Reshaping a nanobody interface with a LIM zinc-binding domain-containing protein

The target was a LIM zinc-binding domain-containing protein from unclassified Erysipelotrichaceae, possibly just one domain of it. The binder was a nanobody of 122 residues.

Target sequence: MAKKIKTTNGWIAYMLNEKEILKLKEVHCFGSVCDSCNNHLTKGYYVPILNHCMCEHCFMDWEKISRYCERDVKYEQQNIKWFESWLVYLGNENRYNTR

Starting nanobody: QVQLQESGGGLVQAGGSLRLSCAVSGSSSNIVEQGWYRQAPGKQREFVASILFFGFTDYRDSVKGRFTISRDNAKNTVYLQMNSLKPEDTAVYYCNASRWEWDDVDGRIEYWGQGTQVTVSS

This is the structural model for those sequences.
Amino acid sequence: MAKKIKTTNGWIAYMLNEKEILKLKEVHCFGSVCDSCNNHLTKGYYVPILNHCMCEHCFMDWEKISRYCERDVKYEQQNIKWFESWLVYLGNENRYNTR
Amino acid sequence: QVQLQESGGGLVQAGGSLRLSCAVSGSSSNIVEQGWYRQAPGKQREFVASILFFGFTDYRDSVKGRFTISRDNAKNTVYLQMNSLKPEDTAVYYCNASRWEWDDVDGRIEYWGQGTQVTVSS
């Protein structure tokens, strides 16, 4: 299960394992590579304010320089709701034999 | 608390159409997925269609091209347009809604309507 965390500068992020990344790839939500360095991800972070999937190294670099801005909170919240709705969809096992 | 009320079921001849409605009341702002399920006597409840709040839709393969799910955000109502109905579509149709509870072990919370009967005669 994706773990929701708060960055040191006040933004939200999600820690993703390989299983979660593969499921998100199946619905064309994200690829399995870091949006910053293009390296293959087996685990990583979704960052709603950027709408990016990042490896740990790129996430830590971004966190060092990122600044919280209240004007962007609505954009972050929309991406949070969007991402969490995919998590709800992908976790719904009632769809067996429906494809 | 979220409450779901289905309407629009009834008796229709094969090849006909029906439109089901599901009115959502209560605290619905955190609902991210809504859908329809159906259950025929002696069978398991099965998925029919779902819609995410941003408009992505998904369907059971046997209803693709015949059924359309849609949502009217202003009326807080989800619809299922059912065309080219077949006797095998006969079932009680249930409206469903889901929200995410992030700090909950389950993470996902579901609400169900009472159901509306759809009967397709040959």

Residues are numbered sequentially along each chain, without an antibody numbering scheme. The site centered on a largely helical stretch of the target from Lys81 to Arg95, including the nonpolar side chains of Trp82, Trp86, Leu87, Val88 and Tyr89. It also took in Met1 through Lys4, Tyr14, and the tail from Tyr96 to Arg99. The nanobody met it with its three binding loops, CDR1, CDR2 and CDR3, and part of its framework.

All structures and binding effects here are computed estimates that would need experimental confirmation. Each variant was made from, and compared with, the best design so far, called the working design, and replaced it only if predicted to bind better.

1. Phe54 to Ile changed a CDR2 residue that lay against the target's Trp82 and Trp86. The swap seemed strongly unfavorable to predicted binding. No reliable pose emerged, so the new contacts were unknown. In the starting design, at least, the flat ring may have helped seat the loop on the two tryptophans.

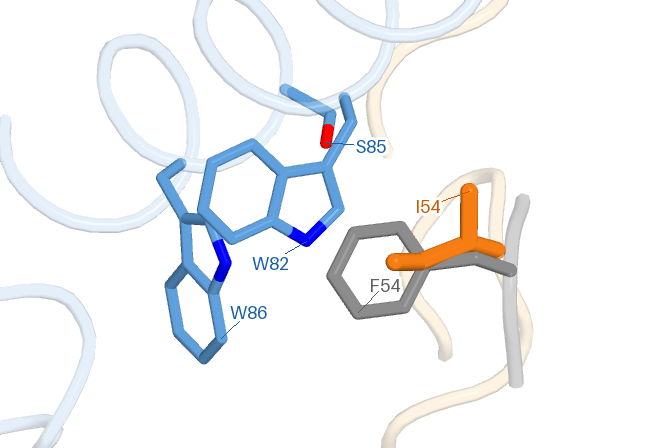
Phe54 to Ile overlaid on the earlier pose, with the old side chain gray, the new one orange, and target Trp82, Ser85 and Trp86 blue. Each close-up shows one of several predicted models, with close polar atoms joined by dashes; the text counts only contacts that most of the models share.

2. Leu52 to Glu and Phe56 to Asn replaced two CDR2 residues that both rested on target Trp86 and Tyr89. Introducing the pair lowered predicted binding sharply, and the complex could not be modelled with confidence. Polar groups probably made a poor cover for this aromatic patch, though the loss could not be assigned to either swap.

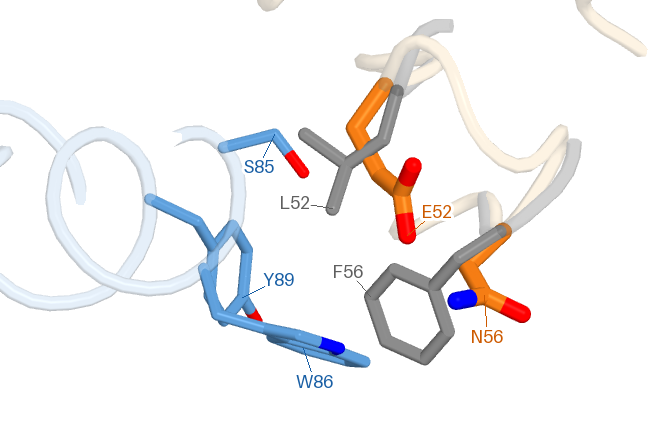
Leu52 to Glu and Phe56 to Asn overlaid on the earlier pose, beside target Ser85, Trp86 and Tyr89.

3. Arg108 to Thr shortened a CDR3 side chain that touched target Val88 and Asn92. The computed consequence for complex formation was little or no difference, and Arg108 stayed. Threonine still reached Val88, which suggested that neither arginine's length nor its charge was essential at this stage.

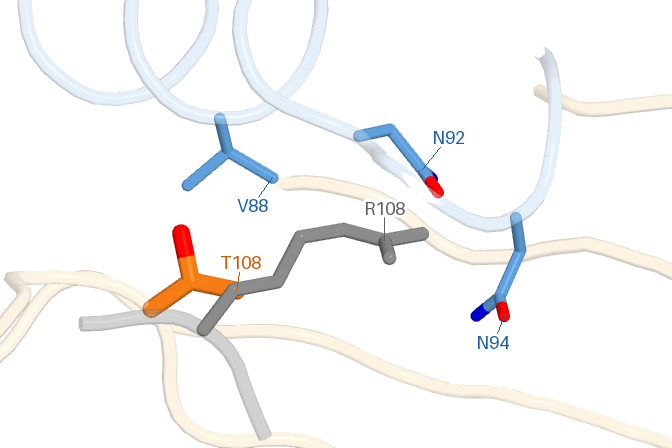
Arg108 to Thr, with target Val88, Asn92 and Asn94.

4. Trp100 to Phe altered the CDR3 ring that sat against target Met1, Leu87 and Val88. With this swap, predicted binding weakened. There was no dependable pose to inspect, but phenylalanine is smaller than tryptophan and lacks its hydrogen bond donor, and either difference could have mattered.

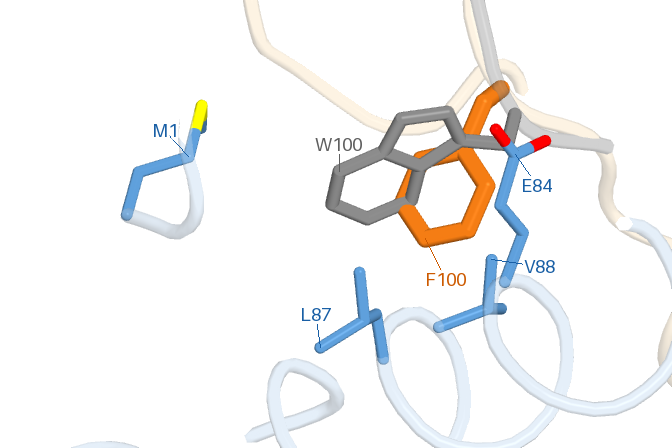
Trp100 to Phe overlaid on the earlier pose, with target Met1, Glu84, Leu87 and Val88.

5. Trp100 to Tyr replaced the same ring beside target Met1, Leu87 and Val88. Once the swap was made, the nanobody was predicted to bind more tightly, and this became the working design. Tyrosine kept those contacts, added target Glu84, and hydrogen bonded to the backbone of target Ala2. Since it differs from phenylalanine only by a hydroxyl, the position seemed to reward a ring that could also donate a hydrogen bond.

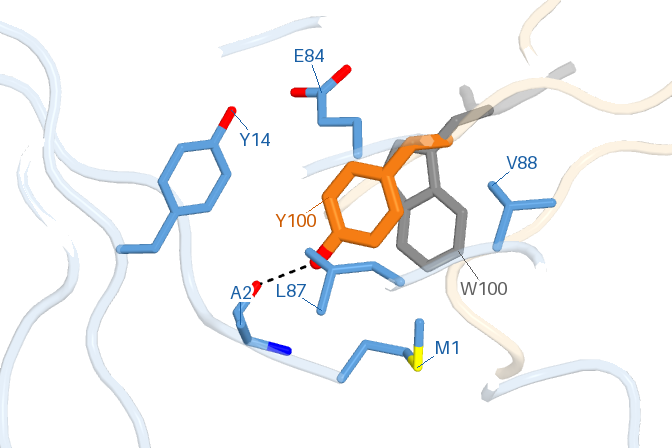
Trp100 to Tyr among target Met1, Ala2, Tyr14, Glu84, Leu87 and Val88.

6. Arg99 to Asp reversed the charge of a CDR3 residue that only grazed target Val88. In the working design, this appeared unfavorable to modelled binding. Aspartate made no lasting contact, and neighboring Tyr100 lost its bond to target Ala2 and its packing against Leu87 and Val88. Arg99 may therefore have acted indirectly, by holding the loop in shape.

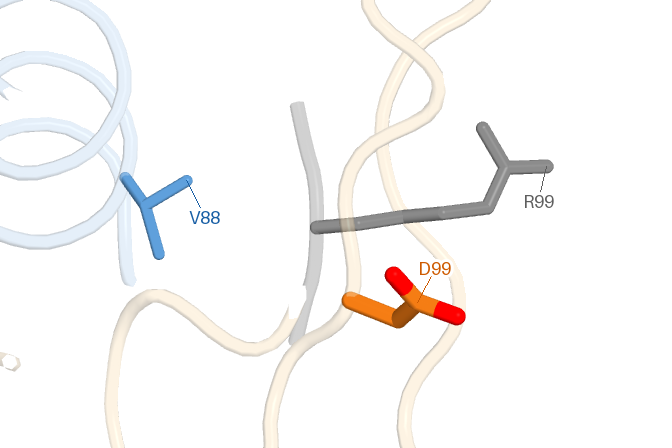
Arg99 to Asp, with target Val88.

7. Ser29 to Trp in CDR1 and Ser50 to Tyr in CDR2 enlarged two small residues. The backbone of Ser29 had hydrogen bonded to target Lys81, while Ser50 had brushed Tyr89 and Arg95. Introducing both greatly reduced predicted binding. In a shifted pose, Trp29 met target Gln77 and Ile80, Tyr50 met Asn92 and Tyr96, and framework Tyr37 lost its hydrogen bond to target Asn92. The added bulk probably made new contacts at the expense of the overall fit.

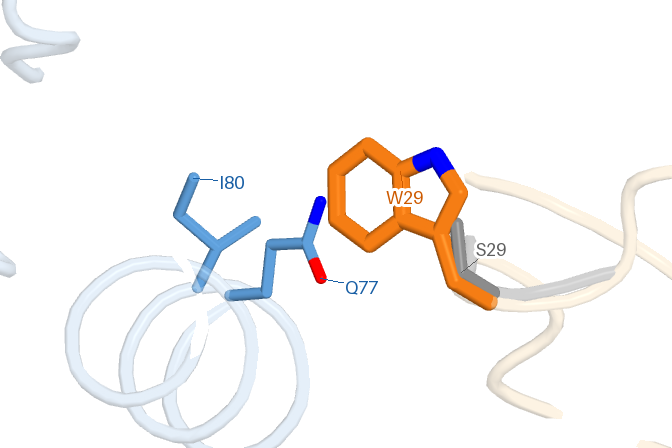
Ser29 to Trp, with the old binder overlaid on the new pose beside target Gln77 and Ile80.

8. Glu33 to Arg in CDR1 came with Ser98 to Pro in CDR3. Glu33 had contacted target Val88 and formed a salt bridge with Arg95, while Ser98 had just reached Val88. The predicted consequence was a large loss. The nanobody took a different pose, with Pro98 against target Thr8 and Arg33 skimming Thr8 and Glu63. Repulsion from target Arg95, a loop constrained by proline, or both could have been responsible.

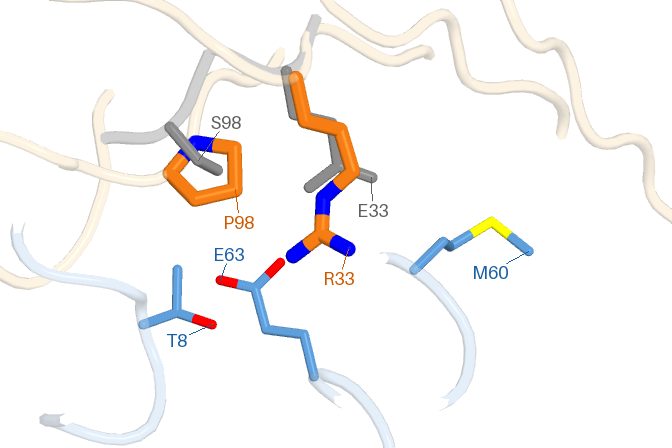
Glu33 to Arg and Ser98 to Pro in the new pose, with target Thr8, Met60 and Glu63.

9. Asp58 to Ser in CDR2 and Asp104 to Ser in CDR3 removed two negative charges. Asp58 had packed against and hydrogen bonded to target Tyr89 and formed salt bridges with target Arg95 and Arg99, whereas Asp104 had no regular partner. With both swaps, predicted binding improved, and the pair entered the working design. Ser58 only brushed Tyr89 and Arg95, Ser104 remained free, and the binder's Tyr100 gained contact with target Tyr14. These contacts did not readily explain a gain despite two lost salt bridges, and neither swap was tested alone.

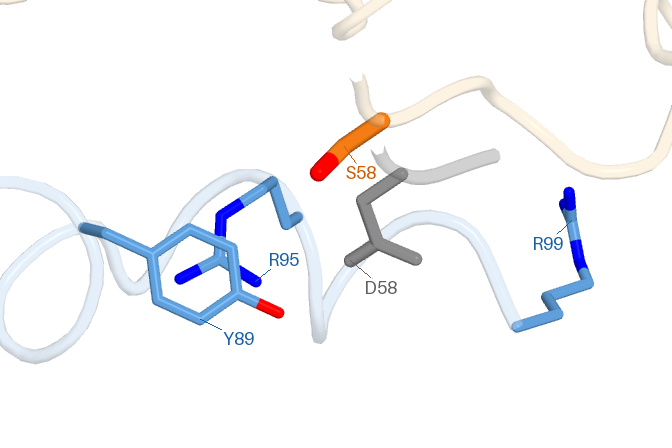
Asp58 to Ser, with target Tyr89, Arg95 and Arg99.

10. Trp102 to Glu replaced a CDR3 ring that by then lay along target Lys3 and Lys4. Once it carried this swap, the nanobody was expected to bind more loosely. Glu102 made a backbone hydrogen bond to Lys4 but no salt bridge, and although the binder's Val105 gained contacts, Val32 and Tyr37 lost some. A broad ring on the lysines' hydrocarbon stems was apparently worth more than an opposite charge.

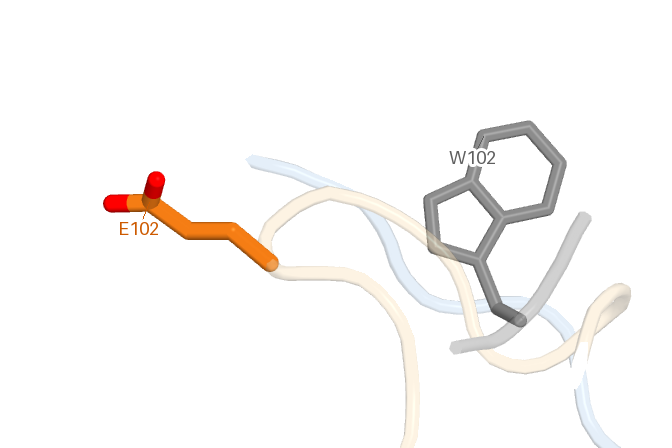
Trp102 to Glu, with the old binder overlaid on the new pose.

11. Arg99 to Asp and Gly107 to Glu put two acids into CDR3. Both old residues had lightly touched target Val88, and Gly107 also Met1. The combination seemed highly unfavorable to computed binding. Neither acid found a steady partner, the pose shifted, and the binder's Val32 and Tyr37 lost contacts. Added negative charge or the loss of glycine's flexibility may have distorted the loop.

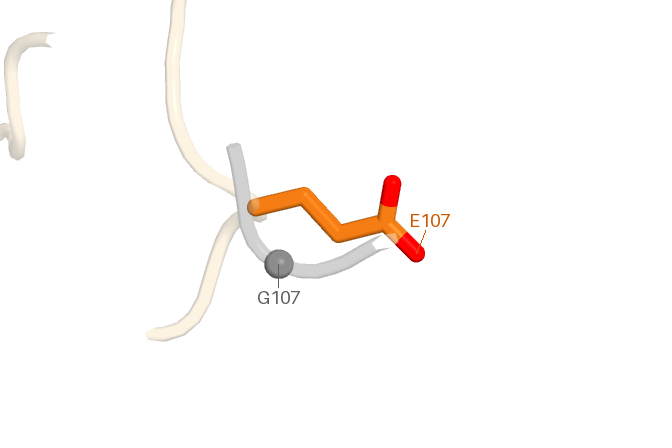
Gly107 to Glu, with the old binder overlaid on the new pose.

12. Asn30 to Asp in CDR1 was paired with Arg99 to Asp. Asn30 had no stable target contact, and the binder's Arg99 only its faint one with Val88. Introducing the two cut predicted binding severely. Their own contacts hardly changed, but Tyr37 let go of target Asn92 and Asn94, and Tyr100 of target Tyr14. The damage again looked indirect, with each swap's share uncertain.

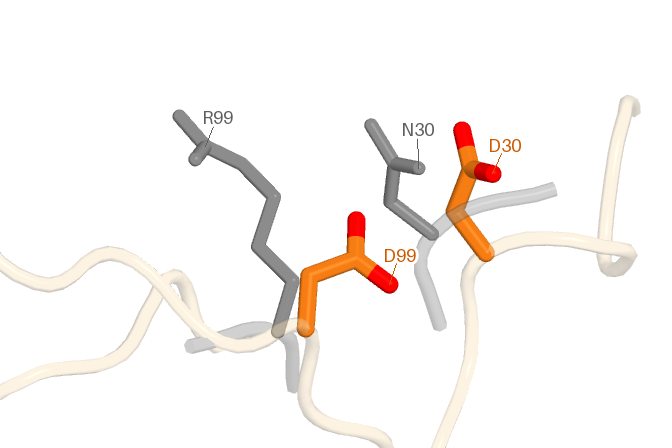
Asn30 to Asp and Arg99 to Asp on the nanobody.

13. Tyr100 to Asp removed the ring that touched target Met1, Tyr14, Glu84, Leu87 and Val88 and bonded to Ala2. The computed result for the complex was a large loss. In a shifted pose, aspartate formed a salt bridge with target Lys4 but sat close to the like charge of Glu84. One ion pair probably could not offset that repulsion and the missing nonpolar surface.

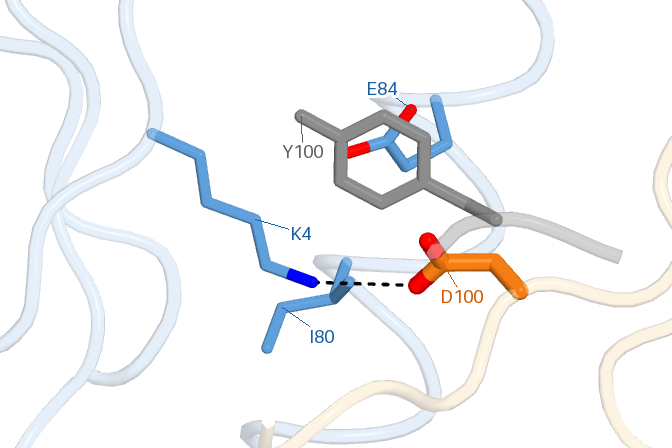
Tyr100 to Asp in the new pose, with target Lys4, Ile80 and Glu84.

14. Ile31 to Leu changed a CDR1 residue in marginal contact with target Lys81. With this swap, predicted binding held steady, and the working design kept Ile31. Leucine made no consistent contact, so a conservative change at the rim presumably had little to disturb.

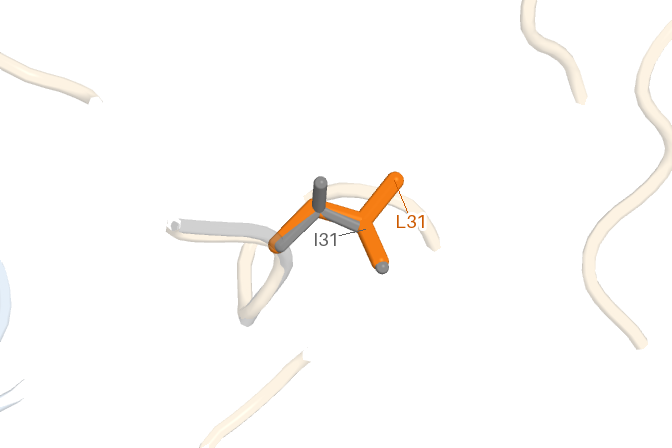
Ile31 to Leu on the nanobody.

15. Phe54 to Ile was tried again, now in a design containing Tyr100, Ser58 and Ser104, where the ring lay on target Trp82, Ser85 and Trp86. Once the swap was in place, the nanobody was predicted to bind about as before, and Phe54 stayed. Isoleucine kept all three contacts and added a backbone hydrogen bond to Ser85, while a shift in pose traded contacts elsewhere. The contrast with the first variant suggested that a swap's cost can depend on the rest of the binder.

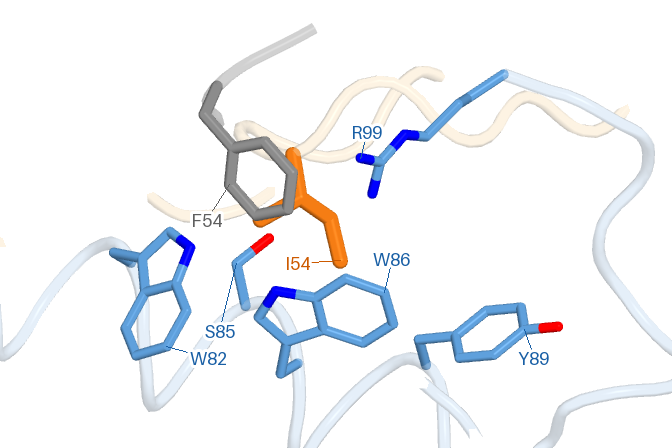
Phe54 to Ile, with target Trp82, Ser85, Trp86, Tyr89 and Arg99.

16. Glu33 to Gly removed a CDR1 side chain that at this point rested on target Val88 and hydrogen bonded to Asn92. The swap appeared favorable to predicted binding and joined the working design. Glycine scarcely reached Val88. Elsewhere, the binder's Tyr37 moved from target Asn94 to Tyr96, Asp61 met target Arg99, and the backbone of Val105 bonded to target Arg95, which Phe47 no longer touched. Removing the side chain may have let the framework and CDR3 settle against the target's tail.

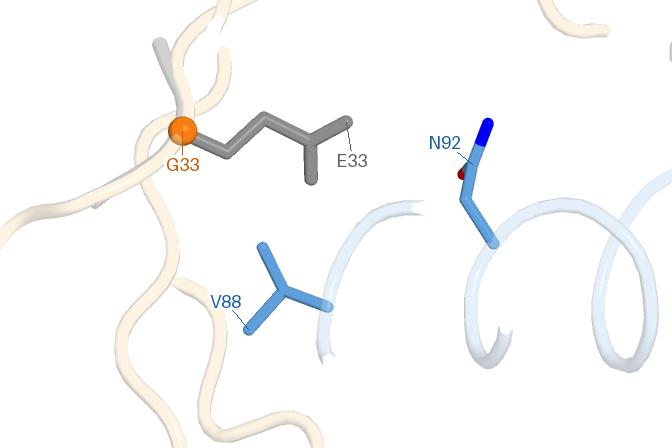
Glu33 to Gly, with target Val88 and Asn92.

17. Phe56 to Glu put a charge where a CDR2 ring had covered target Trp86 and Tyr89. Introducing it lowered modelled binding steeply. Glutamate only grazed Trp86, and the recently gained contacts of the binder's Asp61 and Val105 disappeared. As a single swap, this gave the clearest sign that the aromatic patch favored a large nonpolar partner at position 56.

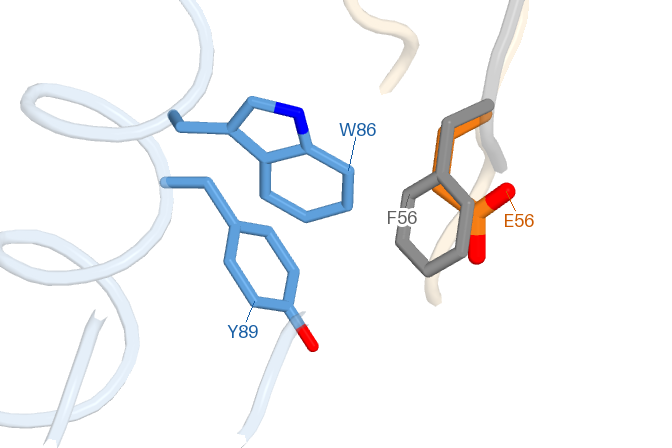
Phe56 to Glu, with target Trp86 and Tyr89.

18. Phe53 to Leu and Phe56 to Val exchanged two CDR2 rings for smaller aliphatic groups. Phe53 had leaned on target Lys81, and Phe56 on Trp86 and Tyr89. The predicted effect on complex formation was a heavy loss. The pose shifted, and Leu53 kept Lys81 and gained a backbone hydrogen bond to Ser85, but Val56 made no steady contact and the binder's Phe54 left Ser85 and Trp86. Valine may have been too short, although the swap at 53 could have contributed.

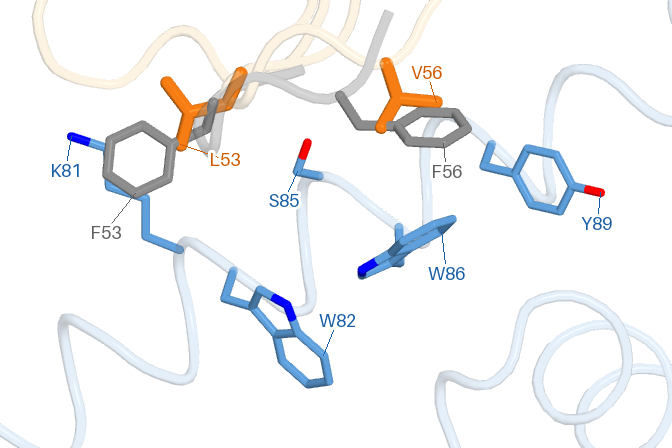
Phe53 to Leu and Phe56 to Val, with target Lys81, Trp82, Ser85, Trp86 and Tyr89.

The best design overall was variant 16, which carried Glu33 to Gly, Asp58 to Ser, Trp100 to Tyr and Asp104 to Ser. It was predicted to bind far better than the starting nanobody, and its interface was modelled with confidence.

Final nanobody: QVQLQESGGGLVQAGGSLRLSCAVSGSSSNIVGQGWYRQAPGKQREFVASILFFGFTSYRDSVKGRFTISRDNAKNTVYLQMNSLKPEDTAVYYCNASRYEWDSVDGRIEYWGQGTQVTVSS

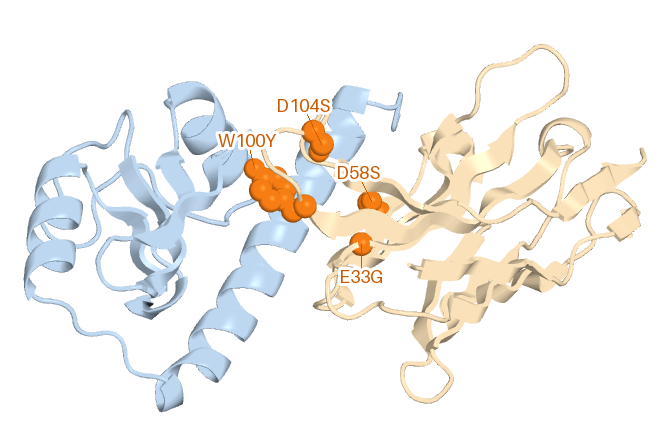
The whole final complex, with the target pale blue, the binder pale orange, and the side chains that differ from the start as orange spheres.

The predictions favored a binder that covered the target's helix with nonpolar side chains. In CDR2, Leu52, Phe54 and Phe56 together covered target Trp82, Ser85, Trp86 and Tyr89, while Phe53 and CDR1's Val32 extended the contact to Lys81. Position 56 did best with its aromatic ring, whereas 54 accepted isoleucine in one of two backgrounds. In CDR3, position 100 favored a ring with a hydrogen bond donor, tyrosine above all, and 102 favored tryptophan over an acid beside the target's lysines.

Toward the target's tail, the favored design used framework Tyr37 to bond to Asn92, Asp106 and Glu110 to pair with Arg95, and Trp112 to meet Tyr96, although no swap tested these binder residues. It had glycine at 33 and, as a pair, serines at 58 and 104, while positions 31 and 108 each tolerated the one alternative tried. The predictions argued against polar replacements over the aromatic patch, bulky rings at 29 and 50 together, arginine at 33 combined with proline at 98, and acids at binder positions 99, 100 or 102. On this target they generally rewarded well-fitted packing more than salt bridges.